Substitutions in an antibody against a Microscilla helicase

The antibody covers a surface made of helix edges and loops on a helicase from Microscilla, shown here as what may be a single domain. An acidic patch lies at one side, a stretch rich in arginine and lysine follows it, and the segment near the C-terminus offers valine, proline and isoleucine side chains. All structures and binding effects described here come from computation, not laboratory measurement.

Target: MQSGGAIPVGAAWKQSFEALKAFNEEHGHFRLSKKQPRQKGLSHWVDHQRACFKKGILSTVKINLLNSIGFVWNPPKIKKTN

Starting antibody Fv: VH: EVQLQQSGPELVQPGASVKISCKTSGYGSDKQAVHWVKQSHGKSLEWIGGISGLSGKTSYKQSFKDKATLTVDKSSSTAYMELNSLTSEDSAVYYCATLGFFYWGQGTLVTVSA VL: DILLTQSPAILSVSPGERVSFSCRASQSVEDYLHWFQQRINGSPRLLIEYASESMSGIPSRFSGSGSGTDFTLTINSVESEDIADYYCQQSNEKPYTFGSGTKLEIK

Numbering runs sequentially along each chain rather than following an antibody scheme. Antibody residues are marked heavy or light, and unmarked residues belong to the target. Each trial builds on the best design so far and is compared with it.

Trial 1 makes light E93S/Y96R in CDR-L3. Light Glu93 has no lasting target contact, while light Tyr96 hydrogen-bonds to the backbone of Glu26. Predicted affinity falls sharply, and the starting design stays. The variant cannot be placed reliably on the target, so there are no contacts to explain the drop.

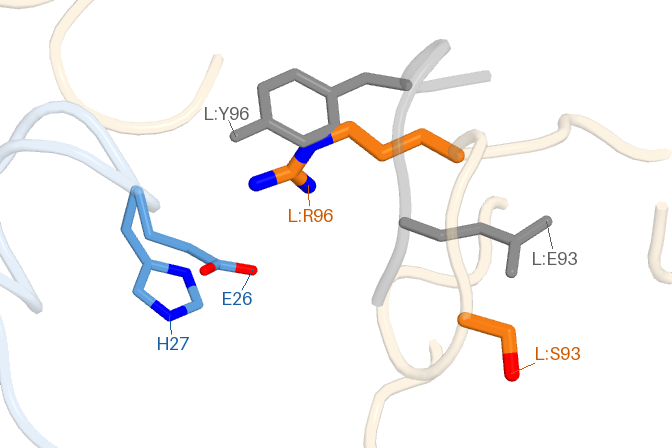
Light E93S/Y96R near target Glu26 and His27, with old side chains in gray, new ones in orange and target residues in blue. Only one of the repeated predictions is pictured each time, with dashes for its possible hydrogen bonds; the text goes by what most predictions agree on, which may be fewer bonds.

Trial 2 pairs the same light Y96R with light K94R, at a lysine that only grazes Glu26. Predicted affinity rises, and both substitutions are carried forward. Both arginines form salt bridges with Glu26 and hydrogen-bond to its backbone, and light Arg94 also reaches the backbone of Glu25. Guanidinium groups likely suit this patch because they can engage carboxylates and carbonyls together. Since Y96R appears in both trials, its effect seems to depend on its neighbors.

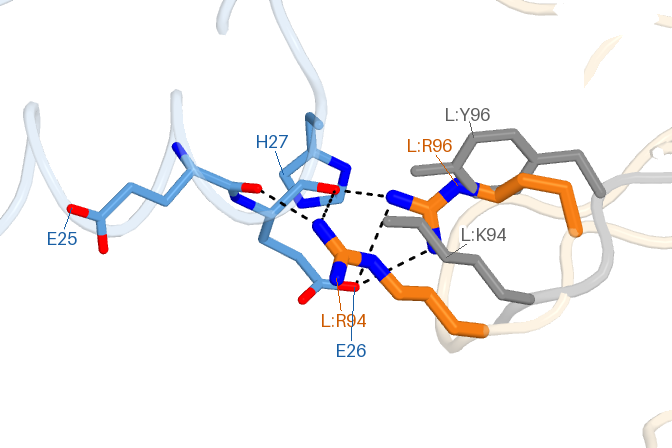
Light K94R/Y96R with target Glu25, Glu26 and His27.

Trial 3 combines heavy A33H with light M55L. Heavy Ala33 rests against Gly28 and shares a backbone hydrogen bond with it, and light Met55 packs against Ile78 and Lys79. The variant ranks higher and becomes the best design so far. Heavy His33 still lies against Gly28, and light Leu55 only brushes Ile78, so neither site explains the gain. The binder shifts, however, bringing heavy Phe102 against Arg31, Pro76 and Lys77, which may be the benefit.

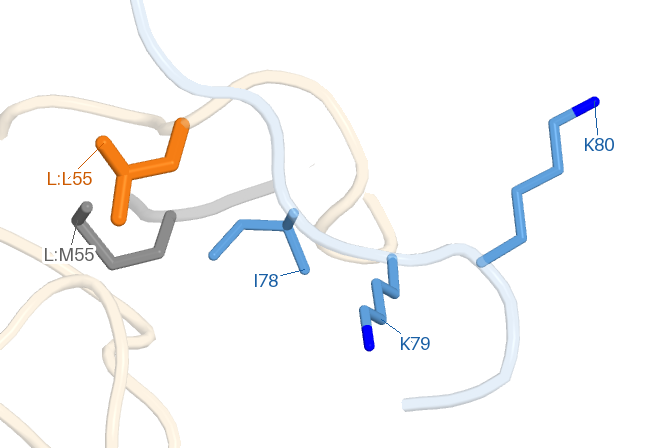
Light M55L with target Ile78, Lys79 and Lys80.

Trial 4 introduces heavy H33K/L99I and light Y50L. Heavy His33 touches Gly28, and the backbone of heavy Leu99 hydrogen-bonds to Arg31. Light Tyr50 bonds to the Arg31 backbone and lies along Arg31, Leu32 and Ser33. Predicted binding is greatly reduced, and the set is dropped. No dependable binding position emerges. Disturbing two partners of Arg31 at once may be costly, but no one substitution can be blamed.

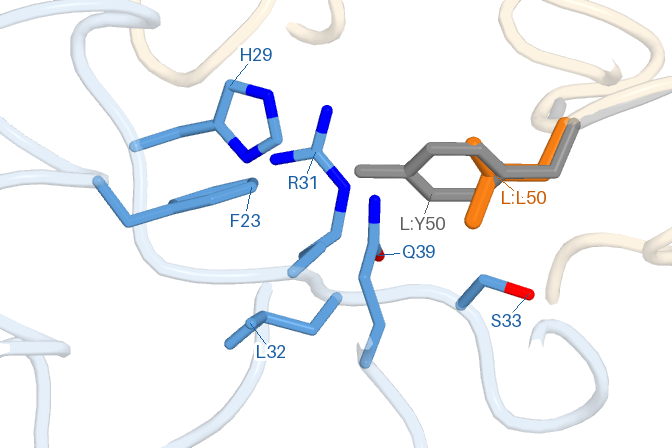
Light Y50L, with the variant laid onto the earlier design's pose, beside target Phe23, His29, Arg31, Leu32, Ser33 and Gln39.

Trial 5 removes two hydroxyl groups through heavy Y103F and light Y50F. Heavy Tyr103 packs against Pro76 and bonds to the Lys77 backbone, while light Tyr50 holds the Arg31 backbone. Predicted affinity decreases, so both tyrosines stay. Heavy Phe103 keeps only Pro76, and light Phe50 moves toward Phe23, His29, Ser33, Gln36 and Gln39. Both original hydrogen bonds are gone, suggesting that aromatic packing alone does not replace them.

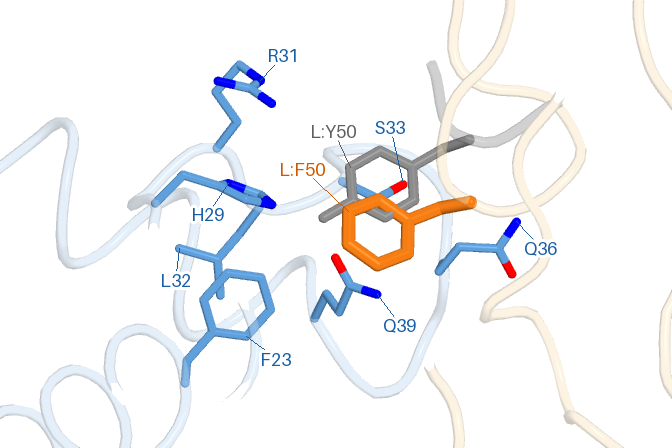
Light Y50F with target Phe23, His29, Arg31, Leu32, Ser33, Gln36 and Gln39.

Trial 6 makes light Y50L/S56F in CDR-L2, replacing the tyrosine along Arg31 to Ser33 and a serine that skims Ile78. The pair ranks lower and is set aside. Light Phe56 gains packing with Lys77 and Ile78, but light Leu50 contacts only Gln36. The binder also moves, and heavy Phe102 loses Arg31, Pro76 and Lys77. The local gain probably cannot offset those losses.

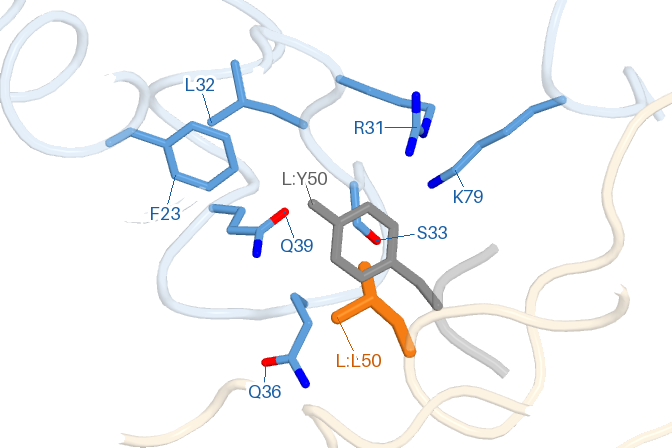
Light Y50L with target Phe23, Arg31, Leu32, Ser33, Gln36, Gln39 and Lys79.

Trial 7 changes CDR-H3 with heavy L99D/F102W. Heavy Leu99 bonds to Arg31 through its backbone, and heavy Phe102 sits among Arg31, Pro76, Lys77 and Ile78. These substitutions are predicted to diminish binding severely and are not kept. The modelled complex has no trustworthy arrangement. Burying an aspartate or crowding the site with tryptophan could each be responsible.

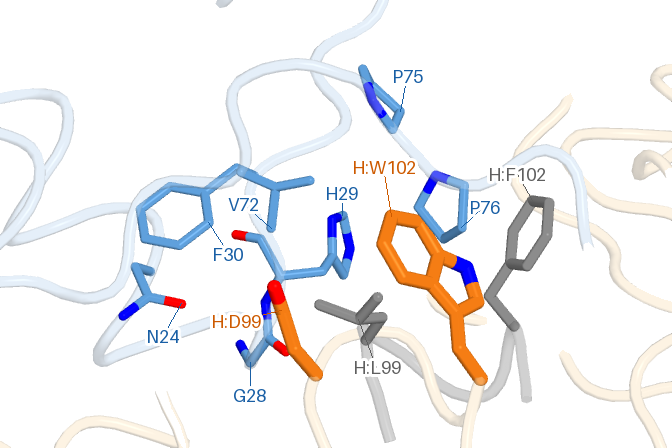
Heavy L99D/F102W with target Asn24, Gly28, His29, Phe30, Val72, Pro75 and Pro76.

Trial 8 tests light D31S/R94T. Light Asp31 leans on Gln36, and light Arg94 engages the Glu26 side chain and Glu25 backbone. Predicted affinity falls, leaving the best design so far in place. Light Ser31 hardly reaches Gln36, and light Thr94 makes no stable contact. A short, neutral threonine likely cannot stand in for arginine at the acidic patch, though the serine may also contribute.

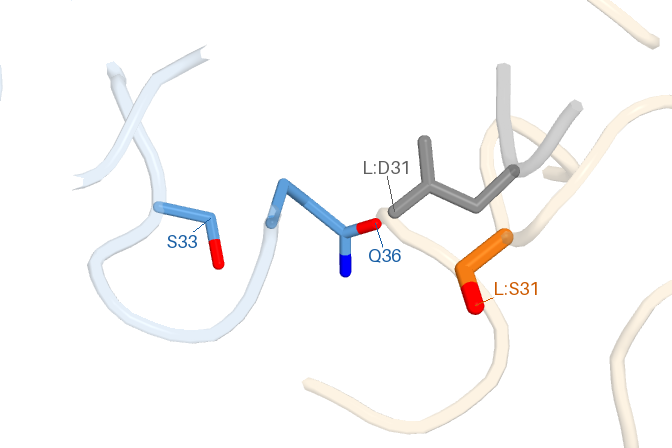
Light D31S with target Ser33 and Gln36.

Trial 9 brings together light E30W/S91H/R96N. Light Glu30 hydrogen-bonds to Gln36 and pairs with Arg38, light Ser91 grazes His27, and light Arg96 binds Glu26. The variant ranks far lower and is discarded. Light Trp30 lies against Arg38, light His91 still only grazes His27, and light Asn96 loses Glu26. Giving up salt bridges of both polarities is the likely cost.

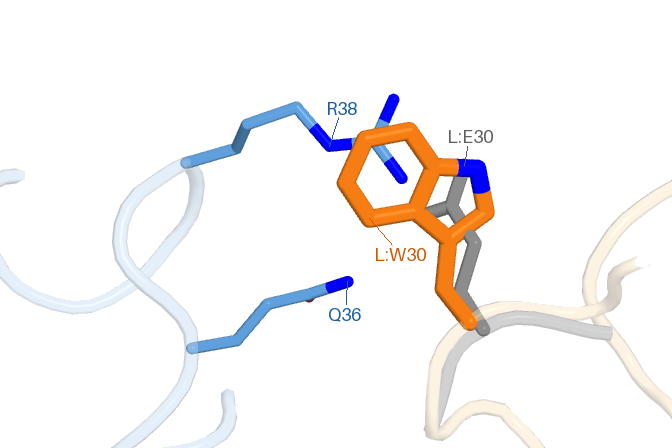
Light E30W with target Gln36 and Arg38.

Trial 10 places leucines at two charged positions with light E53L/R94L. Light Glu53 hydrogen-bonds to Ser33 and the backbones of Lys34 and Lys35, while light Arg94 binds Glu25 and Glu26. Predicted affinity decreases steeply, and neither leucine is retained. Light Leu53 packs against Ile78 instead, light Leu94 finds no steady partner, and heavy Phe102 loses Lys77 and Ile78. Hydrocarbon side chains cannot supply the hydrogen bonds these sites appear to need.

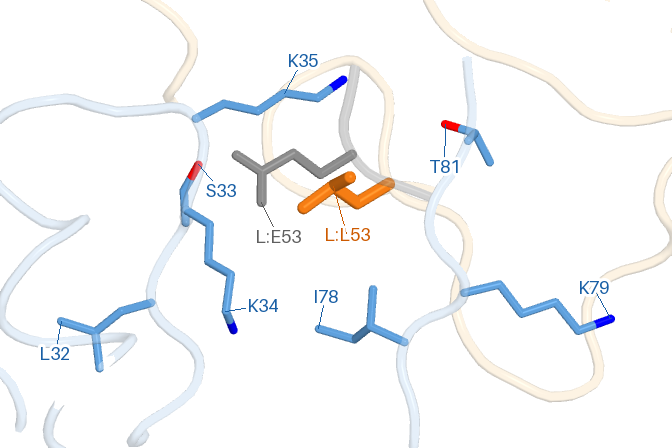
Light E53L with target Leu32, Ser33, Lys34, Lys35, Ile78, Lys79 and Thr81.

Trial 11 makes light D31I/E53L, exchanging the aspartate beside Gln36 and the glutamate that holds Ser33 to Lys35. Predicted binding is much reduced, and the pair is rejected. The variant has no convincing placement on the target. Light Arg94 is intact this time, so removing acidic groups opposite the lysine-bearing loop seems damaging in its own right.

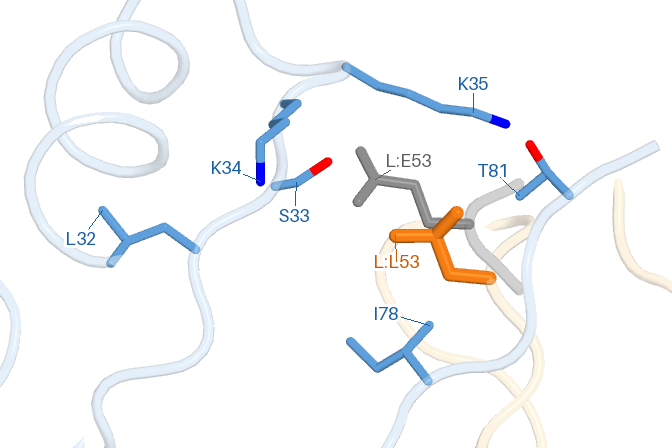
Light E53L with target Leu32, Ser33, Lys34, Lys35, Ile78 and Thr81.

Trial 12 joins heavy K31Q to light Y50L. Heavy Lys31 bonds to the Asn67 backbone and touches Gly70, and light Tyr50 lines Arg31 to Ser33. Predicted affinity falls, so the original residues remain. Heavy Gln31 has no persistent contact, and light Leu50 merely brushes Ser33, Gln36 and Gln39. As in trial 6, the binder shifts and heavy Phe102 loses Arg31, Pro76 and Lys77. This repetition suggests that light Tyr50 helps position the whole antibody.

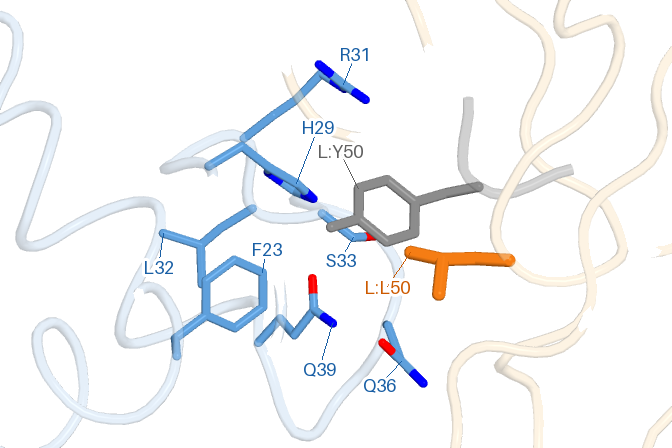
Light Y50L with target Phe23, His29, Arg31, Leu32, Ser33, Gln36 and Gln39.

Trial 13 combines heavy Y27S with light D31E/E53I. Heavy Tyr27 has no steady contact at this stage, light Asp31 touches Gln36, and light Glu53 bonds along Ser33 to Lys35. The design ranks much lower and goes no further. Heavy Ser27 is likewise unengaged and light Glu31 keeps Gln36, but light Ile53 only skims Ser33. Losing the glutamate's hydrogen bonds is the likeliest cause, consistent with both leucine variants at this position.

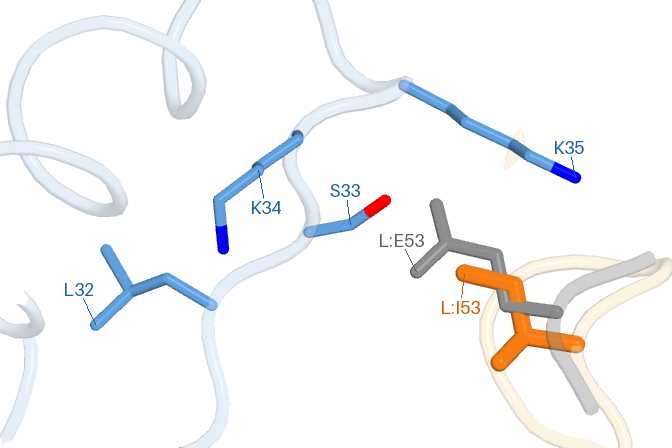
Light E53I with target Leu32, Ser33, Lys34 and Lys35.

Trial 14 makes heavy G100H/Y103M. Heavy Gly100 lies in light contact with His27, Gly28, His29 and Arg31, and heavy Tyr103 engages Pro76 and the Lys77 backbone. The pair is predicted to diminish binding and is left behind. Heavy His100 packs against His29, while heavy Met103 keeps Pro76 without the Lys77 bond. Heavy Leu99 also loses its bond to Arg31, and light Arg94 its salt bridge to Glu26. Added bulk at the glycine may displace these neighbors.

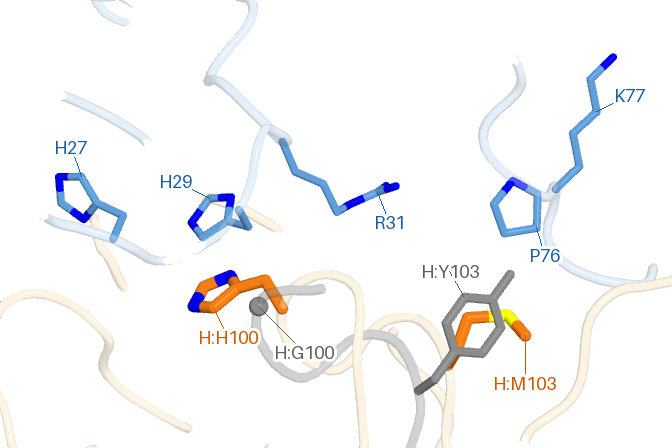
Heavy G100H/Y103M with target His27, His29, Arg31, Pro76 and Lys77.

Trial 15 introduces heavy Q32H/H33A and light E49D, restoring the starting alanine at heavy position 33. Heavy Gln32 brushes Gly70 and Val72, heavy His33 rests on Gly28, and light Glu49, in the framework, forms a salt bridge with Arg31. Predicted binding is improved, and all three are carried forward. Heavy His32 packs against Gly70 and bonds to its backbone, heavy Ala33 only grazes Gly28, and light Asp49 preserves the salt bridge. Heavy Tyr27 gains Asn67 and heavy Lys31 gains Ser68, although heavy Tyr103 loses its Lys77 bond. A closer fit of CDR-H1 plausibly explains the rise, but the substitutions are not tested separately.

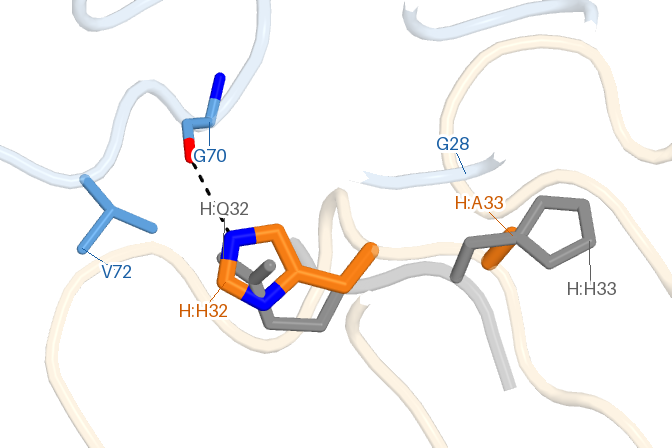
Heavy Q32H/H33A with target Gly28, Gly70 and Val72.

Trial 16 tests heavy L54F/F102M. Heavy Leu54 touches Ile69, and heavy Phe102 packs against Arg31, Pro76, Lys77 and Ile78. Predicted affinity decreases, and the trial 15 design stands. Heavy Phe54 extends to Lys21 and Ser68 while keeping Ile69, but heavy Met102 retains only Arg31 and Ile78. A flexible methionine probably covers this site less well than a flat ring.

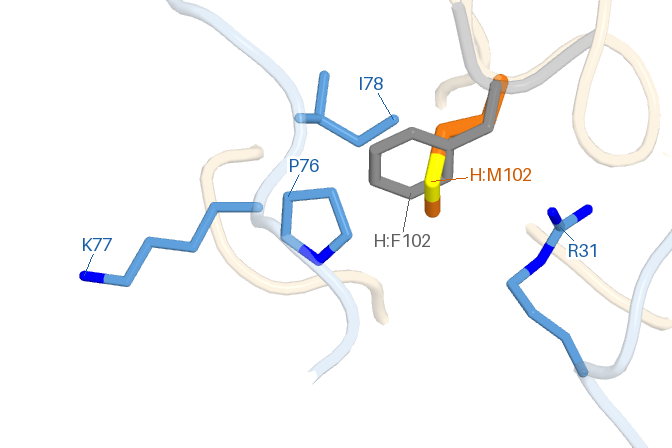
Heavy F102M with target Arg31, Pro76, Lys77 and Ile78.

Trial 17 alters CDR-H2 with heavy S52N/G53M. Heavy Ser52 just reaches Glu25, and heavy Gly53 has no regular target contact. The variant ranks lower and is not adopted. Neither new side chain engages the target, while heavy Tyr27 loses Asn67 and heavy Lys31 loses Ser68. The effect may be indirect, with larger residues unsettling the adjacent CDR-H1.

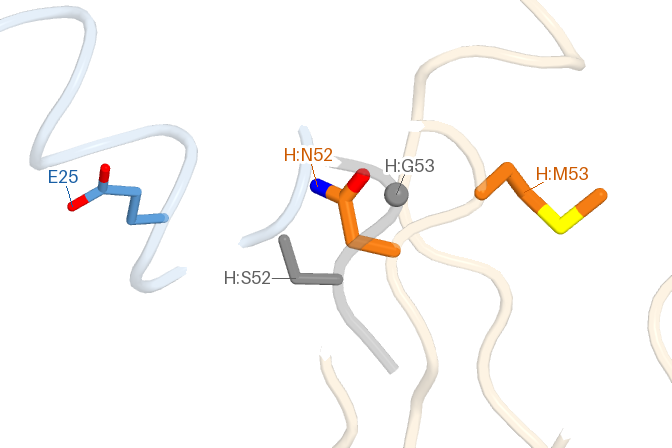
Heavy S52N/G53M with target Glu25.

Trial 18 pairs heavy G100Q with light L55F. The backbone of heavy Gly100 now hydrogen-bonds to Arg31, and light Leu55 brushes Ile78. Predicted affinity falls markedly, and both are dropped. Heavy Gln100 keeps the backbone bond and adds His29, and light Phe55 packs against Arg31. Yet heavy Phe102 loses Lys77 and Ile78, suggesting that extra bulk around Arg31 disrupts the existing fit.

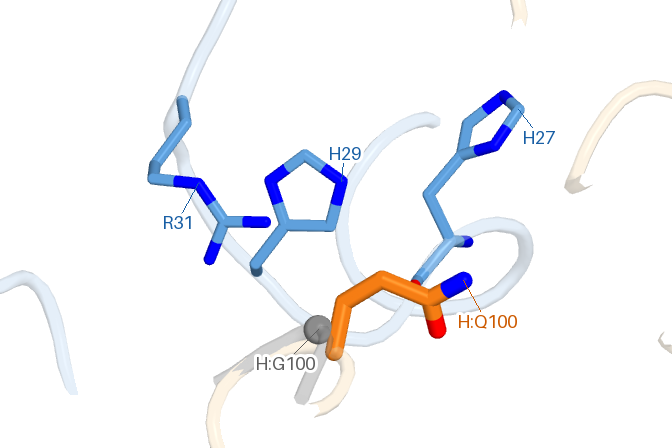
Heavy G100Q with target His27, His29 and Arg31.

The best design overall is the one from trial 15, carrying heavy Q32H and light E49D/M55L/K94R/Y96R. It ranks far higher than the starting antibody, and its predicted interface has moderate confidence.

Best design: VH: EVQLQQSGPELVQPGASVKISCKTSGYGSDKHAVHWVKQSHGKSLEWIGGISGLSGKTSYKQSFKDKATLTVDKSSSTAYMELNSLTSEDSAVYYCATLGFFYWGQGTLVTVSA VL: DILLTQSPAILSVSPGERVSFSCRASQSVEDYLHWFQQRINGSPRLLIDYASESLSGIPSRFSGSGSGTDFTLTINSVESEDIADYYCQQSNERPRTFGSGTKLEIK

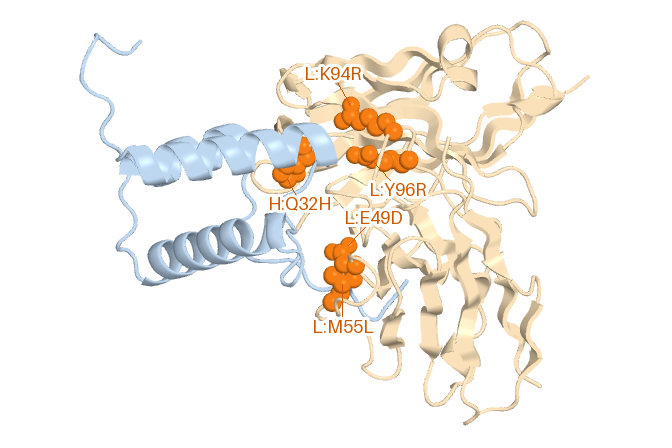
The whole final complex, with the target in pale blue, the binder in pale orange and side chains that differ from the start as orange spheres.

For this target, the predictions favor matching charge patch by patch. Arginines at light 94 and 96 meet Glu25 and Glu26, while acidic residues at light 30 and 49 pair with Arg38 and Arg31. Glutamate at light 53 supplies hydrogen-bond acceptors for the loop from Ser33 to Lys35. Around Arg31, they favor tyrosine at light 50 for both its ring and its hydroxyl, phenylalanine at heavy 102 to span Pro76 to Ile78, and leucine and glycine at heavy 99 and 100, whose backbones bond to the arginine. Tyrosine at heavy 103 covers Pro76, and tyrosine, lysine and histidine at heavy 27, 31 and 32 fit the edge from Asn67 to Gly70.

The predictions disfavor hydrophobic replacements at light 53, neutral ones at light 94 and 96, loss of the tyrosine at light 50, and added bulk at heavy 53 or 100. Because every trial changes several residues, these preferences remain inferences, firmest where different combinations agree. A new contact on this surface seems worthwhile only if the established hydrogen bonds, salt bridges and central aromatic packing largely survive it.